User: The target is the sulfur transfer complex subunit TusD from Candidatus Lokiarchaeota.

Target sequence: MKIGFAVMTEFLKYQQIYSLLKLIEAAKAKNHQITGIFFFGTGVLNIKKGAHLGKSTKNIPLELENLHDIPKYACQTWADNYAIFPEDTIQGLEITGLGELSNITKESDKMIFFGAHA

Starting nanobody, numbered sequentially along the chain: QVQLQESGGGLVQAGGSLTLSCAVSGLTLSRAAVGWFRQAPGKEREFVAAIVWRYGITYYTDSVKGRFTISRDNAKNTVFLQMNSLKPEDTAVYYCAALRTDGIFEINDEDDYQYWGQGTQVTVSS

Co-folded model of the target and the binder:
């Protein structure tokens, strides 16, 4: 099964982003292909290296960086809005446009969203 | 109470066009996704298209891509499905459905959609 992820939630909403990491782990354990993770909205904050909530939480940008075999993308417009430049991002992250989200959607049998709460 | 009301169904010749509408009330659309599903006689209901309202991001099943366009009217809380180049295989009852985006959801899984309209028939004659 091919699974794509679209992430609008940032790591300050820790429970949702921790769930993303766990779902990726479970999908890999079941030999599912992860077609990509696309970050947009406030979700682009997850790929800024060095950002961390504190000692008792996972370092989300680092955990995402360690997923070396999974393509990771962030929306150019939203990265610009938060002043996140290529030198600020985790390794293996491509800043790109909605065309890449469209490619992930086309390739994936399932498309899973991580939305924001009020 | 959340209500979804489809309209615009009908009979159309193959190659023709039809626009479906879904009026949504009782739901904060900026925190919702709205989708269209269809069920042909004797078949399981299948995903057609959806829009994540706040960001305007759209998704289509492969068989309708390039022919169908989902869109929204922010002022009227209404989602549209423009169906062009219609084929007899598009004949089905079309359902509007909605989900809240305040969590983890799969956009093309009917089980994640919490609210459903009653459906509108689209019939494409050869």
């Amino acid at each position: 099964m091919k699974i794509g992820f679209a992430v609008m939630t940032e790591f300050l909403k820790y429970q949702q982003i921790y769930s993303l990491l766990k779902l990726i782990e479970a999908a890999k354990a079941k030999n599912h292909q992860i077609t990509g993770i696309f970050f947009f909205g406030t979700g682009v904050l997850n790929i800024k290296k060095g950002a961390h909530l504190g000692k008792s939480t996972k370092n989300i940008p680092l955990e995402l960086e360690n997923l070396h075999d999974i393509p990771k993308y962030a929306c150019q417009t939203w990265a610009d809005n938060y002043a996140i430049f290529p030198e600020d991002t985790i390794q293996g992250l491509e800043i790109t446009g909605l065309g890449e989200l469209s490619n992930i959607t086309k390739e994936s049998d399932k498309m899973i969203f991580f939305g924001a709460h009020a | 109470q959340v209500q979804l009301q489809e309209s615009g169904g009908g009979l159309v010749q193959a190659g023709g066009s039809l626009t479906l509408s879904c009026a949504v009330s009782g739901l904060t659309l900026s925190r919702a996704a709205v989708g269209w599903f269809r069920q042909a006689p004797g078949k399981e209901r299948e995903f057609v298209a959806a829009i994540v309202w706040r960001y305007g991001i759209t998704y289509y099943t492969d068989s309708v891509k390039g022919r169908f366009t989902i869109s929204r009217d922010n002022a009227k809380n209404t989602v549209f499905l423009q169906m062009n180049s219609l084929k007899p295989e598009d004949t089905a009852v079309y359902y509007c459905a909605a989900l809240r985006t305040d969590g983890i959801f799969e956009i093309n899984d009917e089980d994640d959609y919490q609210y459903w309209g009653q459906g509108t028939q689209v019939t494409v004659s050869s």

Expert: All structures and binding effects here are computed predictions, and none is a measurement.

User: The binder's I57, in CDR2, packs against target F40 and L101. Does I57P improve predicted binding, or is it a liability?

Expert: It's a serious liability, and the mutant has no reliable modelled pose. Proline probably gives up hydrophobic contact while also constraining the CDR2 backbone.

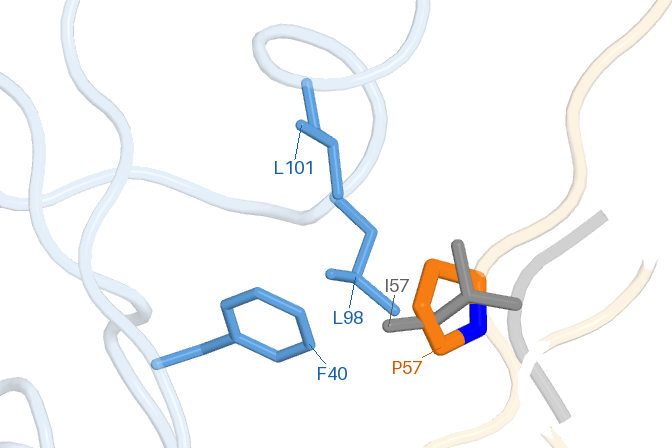
I57P is shown near target F40, L98 and L101, with the old side chain gray, the new one orange and target residues blue. Each close-up shows one of several predicted models, with close polar atoms joined by dashes; the description keeps to bonds found in a majority of the models.

User: Binder Y55 rests on target M8, F40 and W78, Y59 on target T105 and F113, and T101 grazes target G115 and A116. Is Y55S+Y59K+T101N harmful or helpful?

Expert: Very harmful, apparently: the prediction finds no convincing placement. Removing both aromatic rings from CDR2 is a plausible cause, though the changes can't be judged separately.

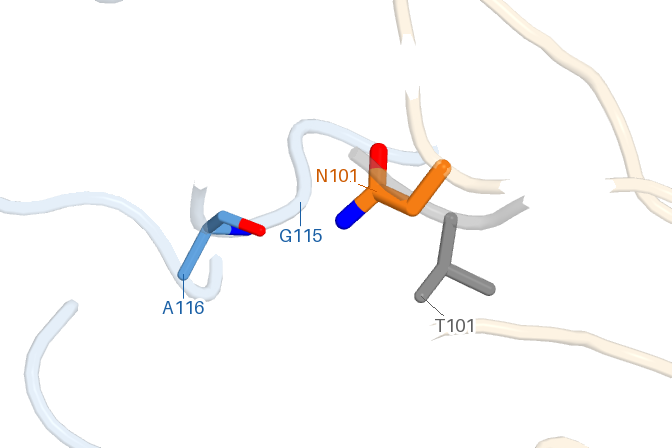
T101N is shown by target G115 and A116, with the mutant laid onto the parent's pose.

User: Y55H alters only the tyrosine on target M8, F40 and W78. Where does this mutant land relative to the parent?

Expert: Far below it in the predictions, with no dependable pose. Histidine keeps a ring, but is probably too small and polar for this hydrophobic patch.

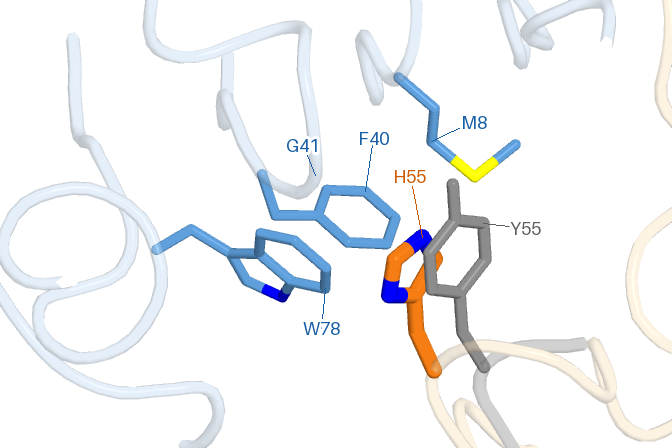
Y55H is shown with target M8, F40, G41 and W78.

User: Binder R31 touches target A118, T101 brushes target G115 and A116, and I104 packs against target F114. Is predicted binding stronger or weaker with R31K+T101S+I104F?

Expert: Weaker, and the binder's placement becomes uncertain. Phenylalanine may be too bulky beside target F114, but any of the changes could be responsible.

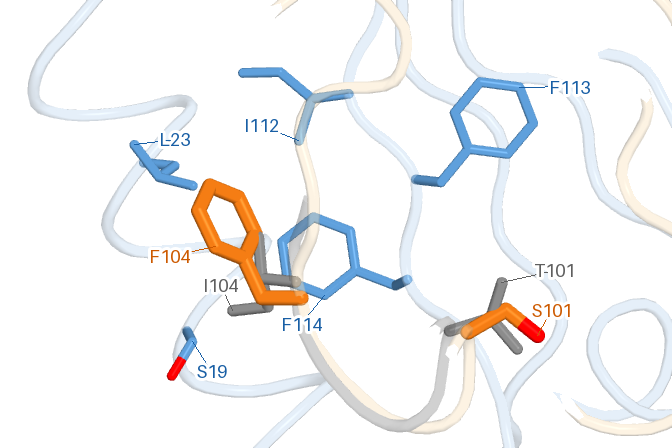
I104F and T101S are shown with target S19, L23, I112, F113 and F114.

User: Binder F105, in CDR3, meets target F113 through both its ring and backbone hydrogen bonding. Does F105L improve binding, or is it a liability?

Expert: It's predicted to be a major liability, leaving no trustworthy pose. Leucine has the same backbone groups, so the likely loss is the broad, flat ring against target F113.

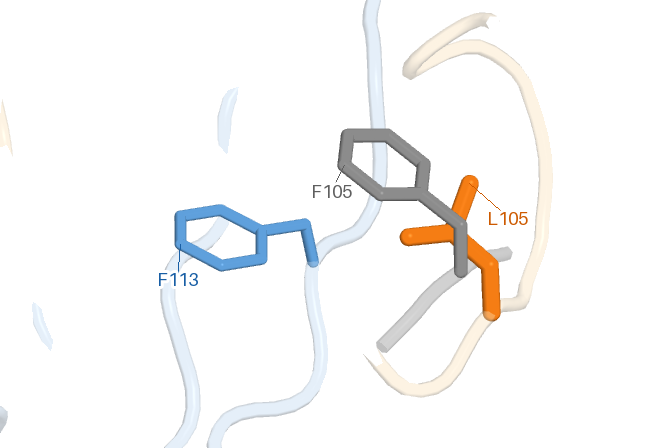
F105L is shown beside target F113.

User: Binder Y59 lies against target T105 and F113. Is Y59H harmful or helpful?

Expert: Very helpful, according to the prediction. H59 hydrogen-bonds to the backbone of target T105 and D109 and packs against target M111. Binder T58 also gains a backbone hydrogen bond to target T105, and binder N108 now touches target K110. The compact ring, with nitrogens that can donate and accept hydrogen bonds, probably lets CDR2 settle closer. This mutant becomes the parent.

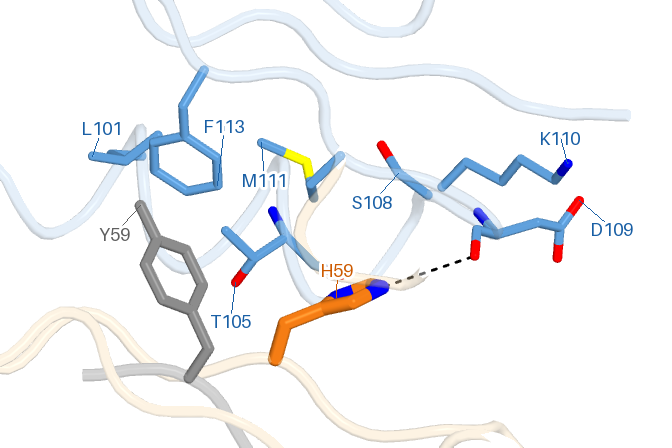
Y59H is shown among target L101, T105, S108, D109, K110, M111 and F113.

User: Binder E106 now packs against target K110 and I112 and forms a salt bridge with that lysine. Where does E106G land relative to the parent?

Expert: Far below it, with no credible pose predicted. Glycine removes the packing and the charge, and may also loosen the stretch of CDR3 that pairs with the target's strand.

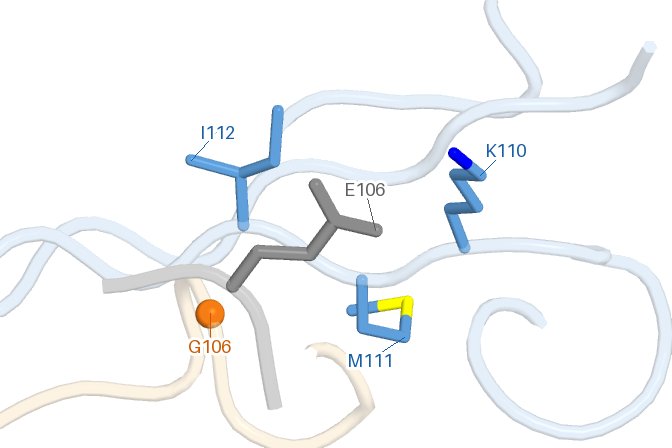
E106G is shown by target K110, M111 and I112, with the mutant laid onto the parent's pose.

User: Binder Y55 touches target M8 and F40, H59 bonds to the backbone of target T105 and D109, and F105 pairs with target F113. Is binding stronger or weaker with Y55F+H59Y+F105Y?

Expert: Much weaker, as modelled. F55 and Y105 keep the old contacts. Y59 bonds to the backbone of target S108 and D109, but loses target M111 and the bond to target T105. Binder T58 loses its bond to target T105 too, and binder N108 leaves target K110. Undoing the histidine is the likeliest cause, although it isn't isolated here.

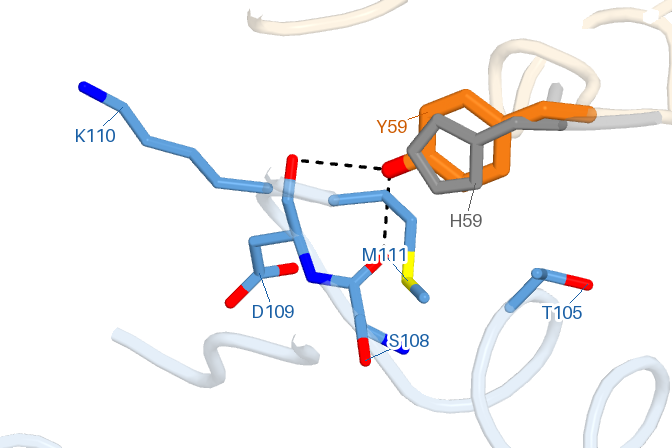
H59Y is shown with target T105, S108, D109, K110 and M111.

User: Does F105Y alone, at the ring lying on target F113, improve binding, or is it a liability?

Expert: Neither; it's predicted to be about neutral. Y105 keeps the packing and backbone pairing with target F113, so the hydroxyl seems tolerated without adding anything. The parent keeps F105.

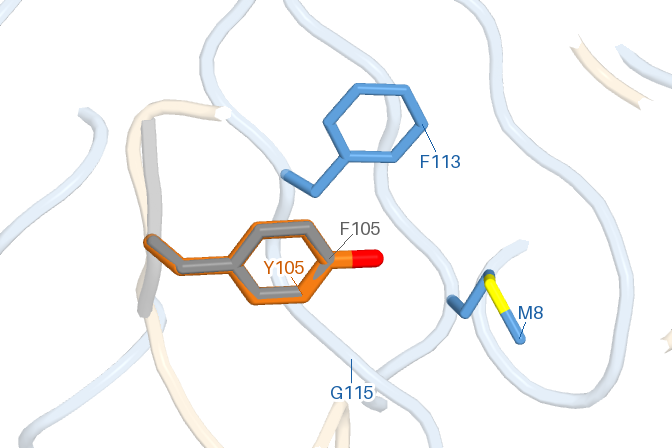
F105Y is shown with target M8, F113 and G115.

User: Binder I107 pairs its backbone with target M111 and packs against target M111 and F113. Is I107L harmful or helpful?

Expert: Harmful, the prediction suggests. L107 still touches target F113 but loses target M111, and neighboring binder N108 loses its hydrogen bond to that methionine's backbone. Isoleucine branches close to the backbone and favors an extended strand, which may hold the pairing in place.

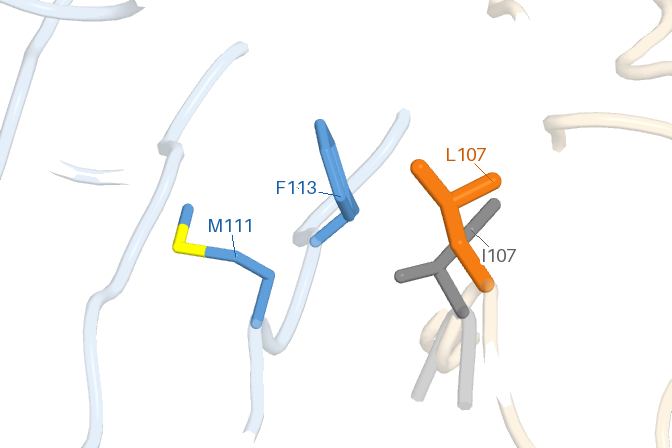
I107L is shown beside target M111 and F113.

User: In this parent, CDR1's R31 only skims target H117. Where does R31N land?

Expert: Above the parent in the predictions, so it is carried forward. N31 makes no lasting contact with the target, and the contacts don't explain the gain.

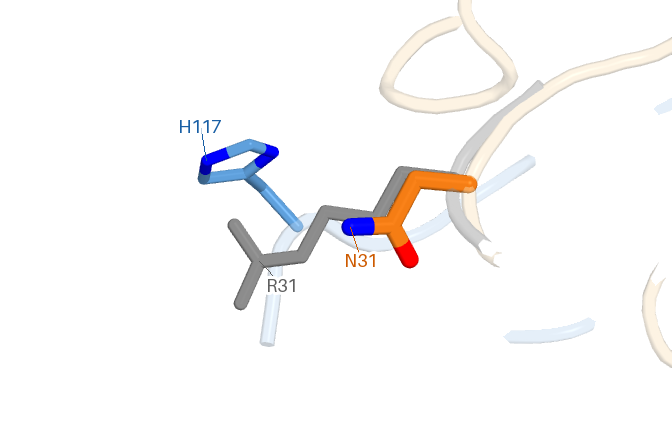
R31N is shown near target H117.

User: Binder T101 grazes target G115 and A116, and F105 sits on target F113. Binder N108 bonds to the backbone of target D109 and M111 and touches target K110. Is binding stronger or weaker with T101K+F105Y+N108F?

Expert: It's predicted to be much weaker, with no settled pose. F105Y was neutral alone, so suspicion falls on the other changes. Phenylalanine can't replace asparagine's side-chain hydrogen bonds, and lysine adds length and charge at the interface's edge.

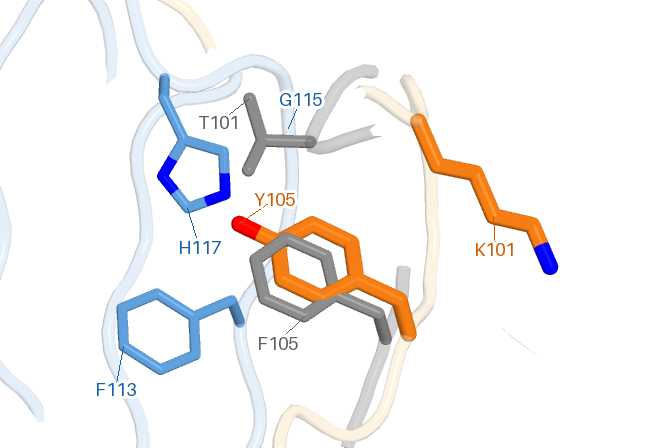
F105Y and T101K are shown with target F113, G115 and H117.

User: Binder S30 has no lasting target contact, I104 packs against target Q16 and F114, and N108 engages target D109, K110 and M111. Does S30I+I104E+N108G improve binding, or is it a liability?

Expert: It's a predicted liability. I30 stays clear of the target, E104 keeps target F114 but loses Q16, and G108 holds none of the asparagine's contacts. Both the lost hydrogen bonds and a charge beside an aromatic ring could contribute.

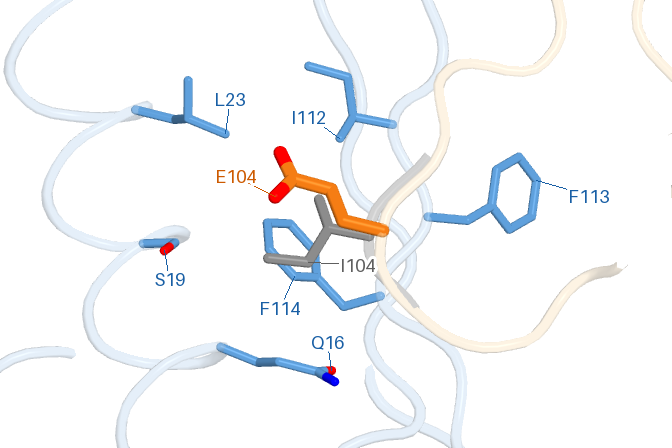
I104E is shown among target Q16, S19, L23, I112, F113 and F114.

User: Binder V52 touches target F113, T58's backbone bonds to target T105, and E106 has its salt bridge to target K110 and packing on I112. Is V52L+T58A+E106W harmful or helpful?

Expert: Helpful, the modelling suggests, and this becomes the parent. L52 and A58 keep the old contacts, while W106 gives up the salt bridge and spreads over target I3, K110, M111 and I112. Binder Y55 gains packing on target L98, H59 on target T105, and I104 on target I112. The tryptophan's broad hydrophobic face is an attractive explanation, but the gain belongs to the changes together.

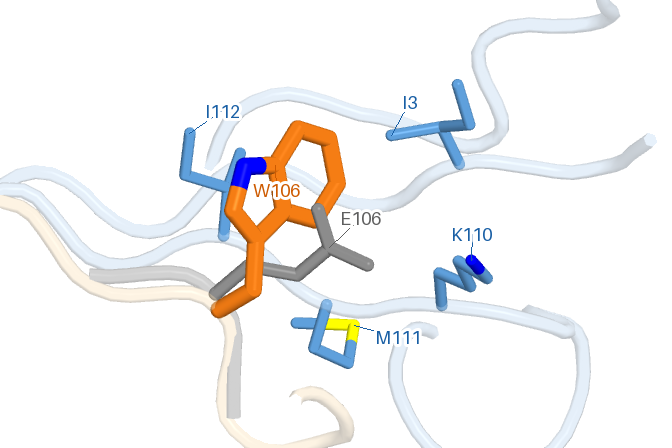
E106W is shown with target I3, K110, M111 and I112.

User: Binder R54 touches target A118, Y55 rests on target F40 and L98, and W106 covers target I3 and K110 through I112. Where does R54L+Y55F+W106E land relative to the parent?

Expert: Below it, as computed. L54 loses its target contact, while F55 keeps its neighbors and adds target M8. E106 restores the salt bridge but touches only target K110, and binder I104 loses target I112. This fits coverage mattering more than charge at 106, though the other changes may share the blame.

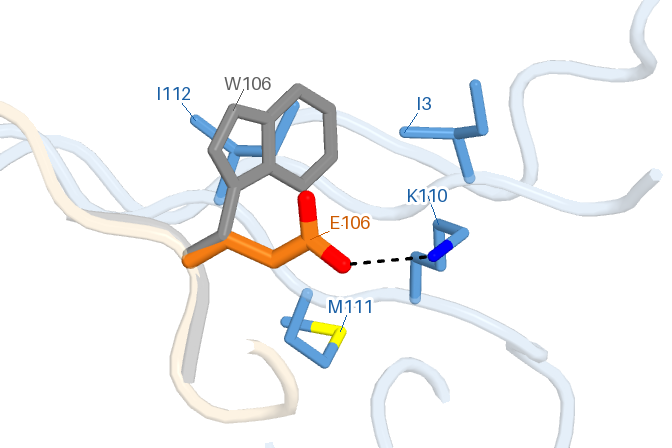
W106E is shown with target I3, K110, M111 and I112.

User: Binder H59 bonds to the backbone of target T105 and D109 and packs against target T105 and M111. Is predicted binding stronger or weaker with H59R?

Expert: Much weaker, and no pose is reliable. Arginine can donate hydrogen bonds, but its long, charged side chain probably can't fit where the compact ring does.

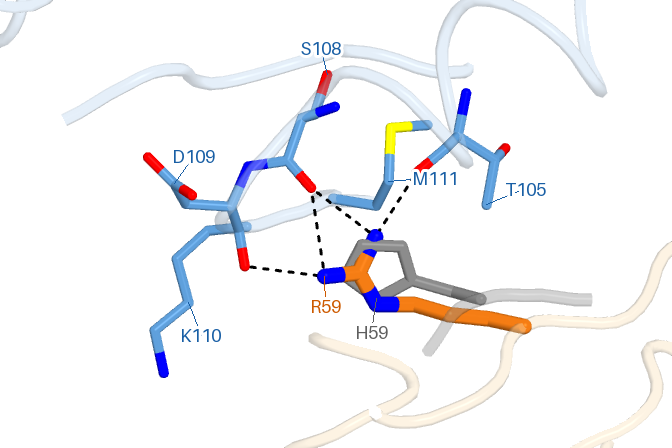
H59R is shown with target T105, S108, D109, K110 and M111.

User: Binder F105 still packs and pairs with target F113. Does F105M improve binding, or is it a liability?

Expert: It's a large predicted liability. M105 keeps both kinds of contact, yet binder H59 loses packing on target T105, I104 on target I112, and W106 on target I3. With leucine also unfavorable and tyrosine neutral, an aromatic ring here seems to brace the wider interface.

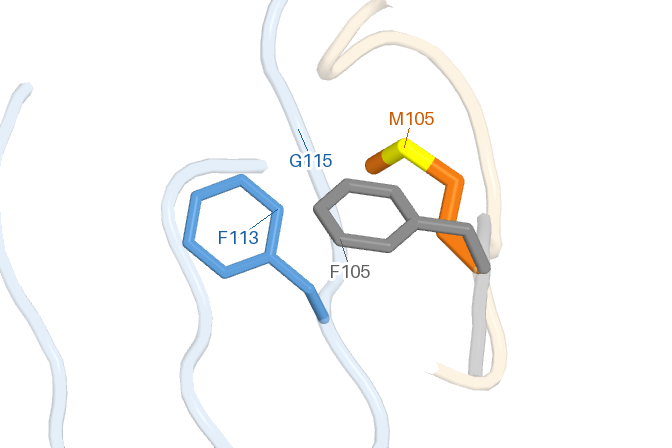
F105M is shown with target F113 and G115.

User: Which design comes out best overall?

Expert: The one carrying R31N+V52L+T58A+Y59H+E106W. It is predicted to bind far better than the starting nanobody, and its interface is modelled with confidence.

Its sequence is: QVQLQESGGGLVQAGGSLTLSCAVSGLTLSNAAVGWFRQAPGKEREFVAAILWRYGIAHYTDSVKGRFTISRDNAKNTVFLQMNSLKPEDTAVYYCAALRTDGIFWINDEDDYQYWGQGTQVTVSS

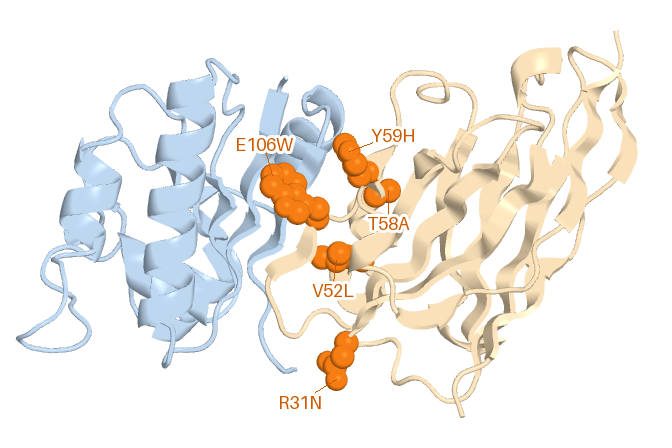
The whole final complex is shown with the target pale blue, the binder pale orange and the side chains that differ from the start as orange spheres.

User: What does this target want from a binder?

Expert: The predictions favor a CDR3 that runs alongside the target's strand, with the backbones of binder G103, F105 and I107 bonded to target G115, F113 and M111. Along that stretch, they favor an aromatic ring at binder 105, either phenylalanine or tyrosine, and isoleucine over leucine at 107. Tryptophan at 106, isoleucine at 104 and hydrogen-bonding asparagine at 108 also look suitable, though that evidence comes from combined changes.

In CDR2, they favor a compact histidine at 59, bonding to the backbone of target T105 and D109. The target's hydrophobic patch around F40, L98 and L101 suits binder Y55 and I57. At the periphery, asparagine is preferred to arginine at binder 31, for no clear reason.

The changes to avoid, on these predictions, are proline at binder 57, histidine at 55, arginine or a return to tyrosine at 59, leucine or methionine at 105, and glycine at 106.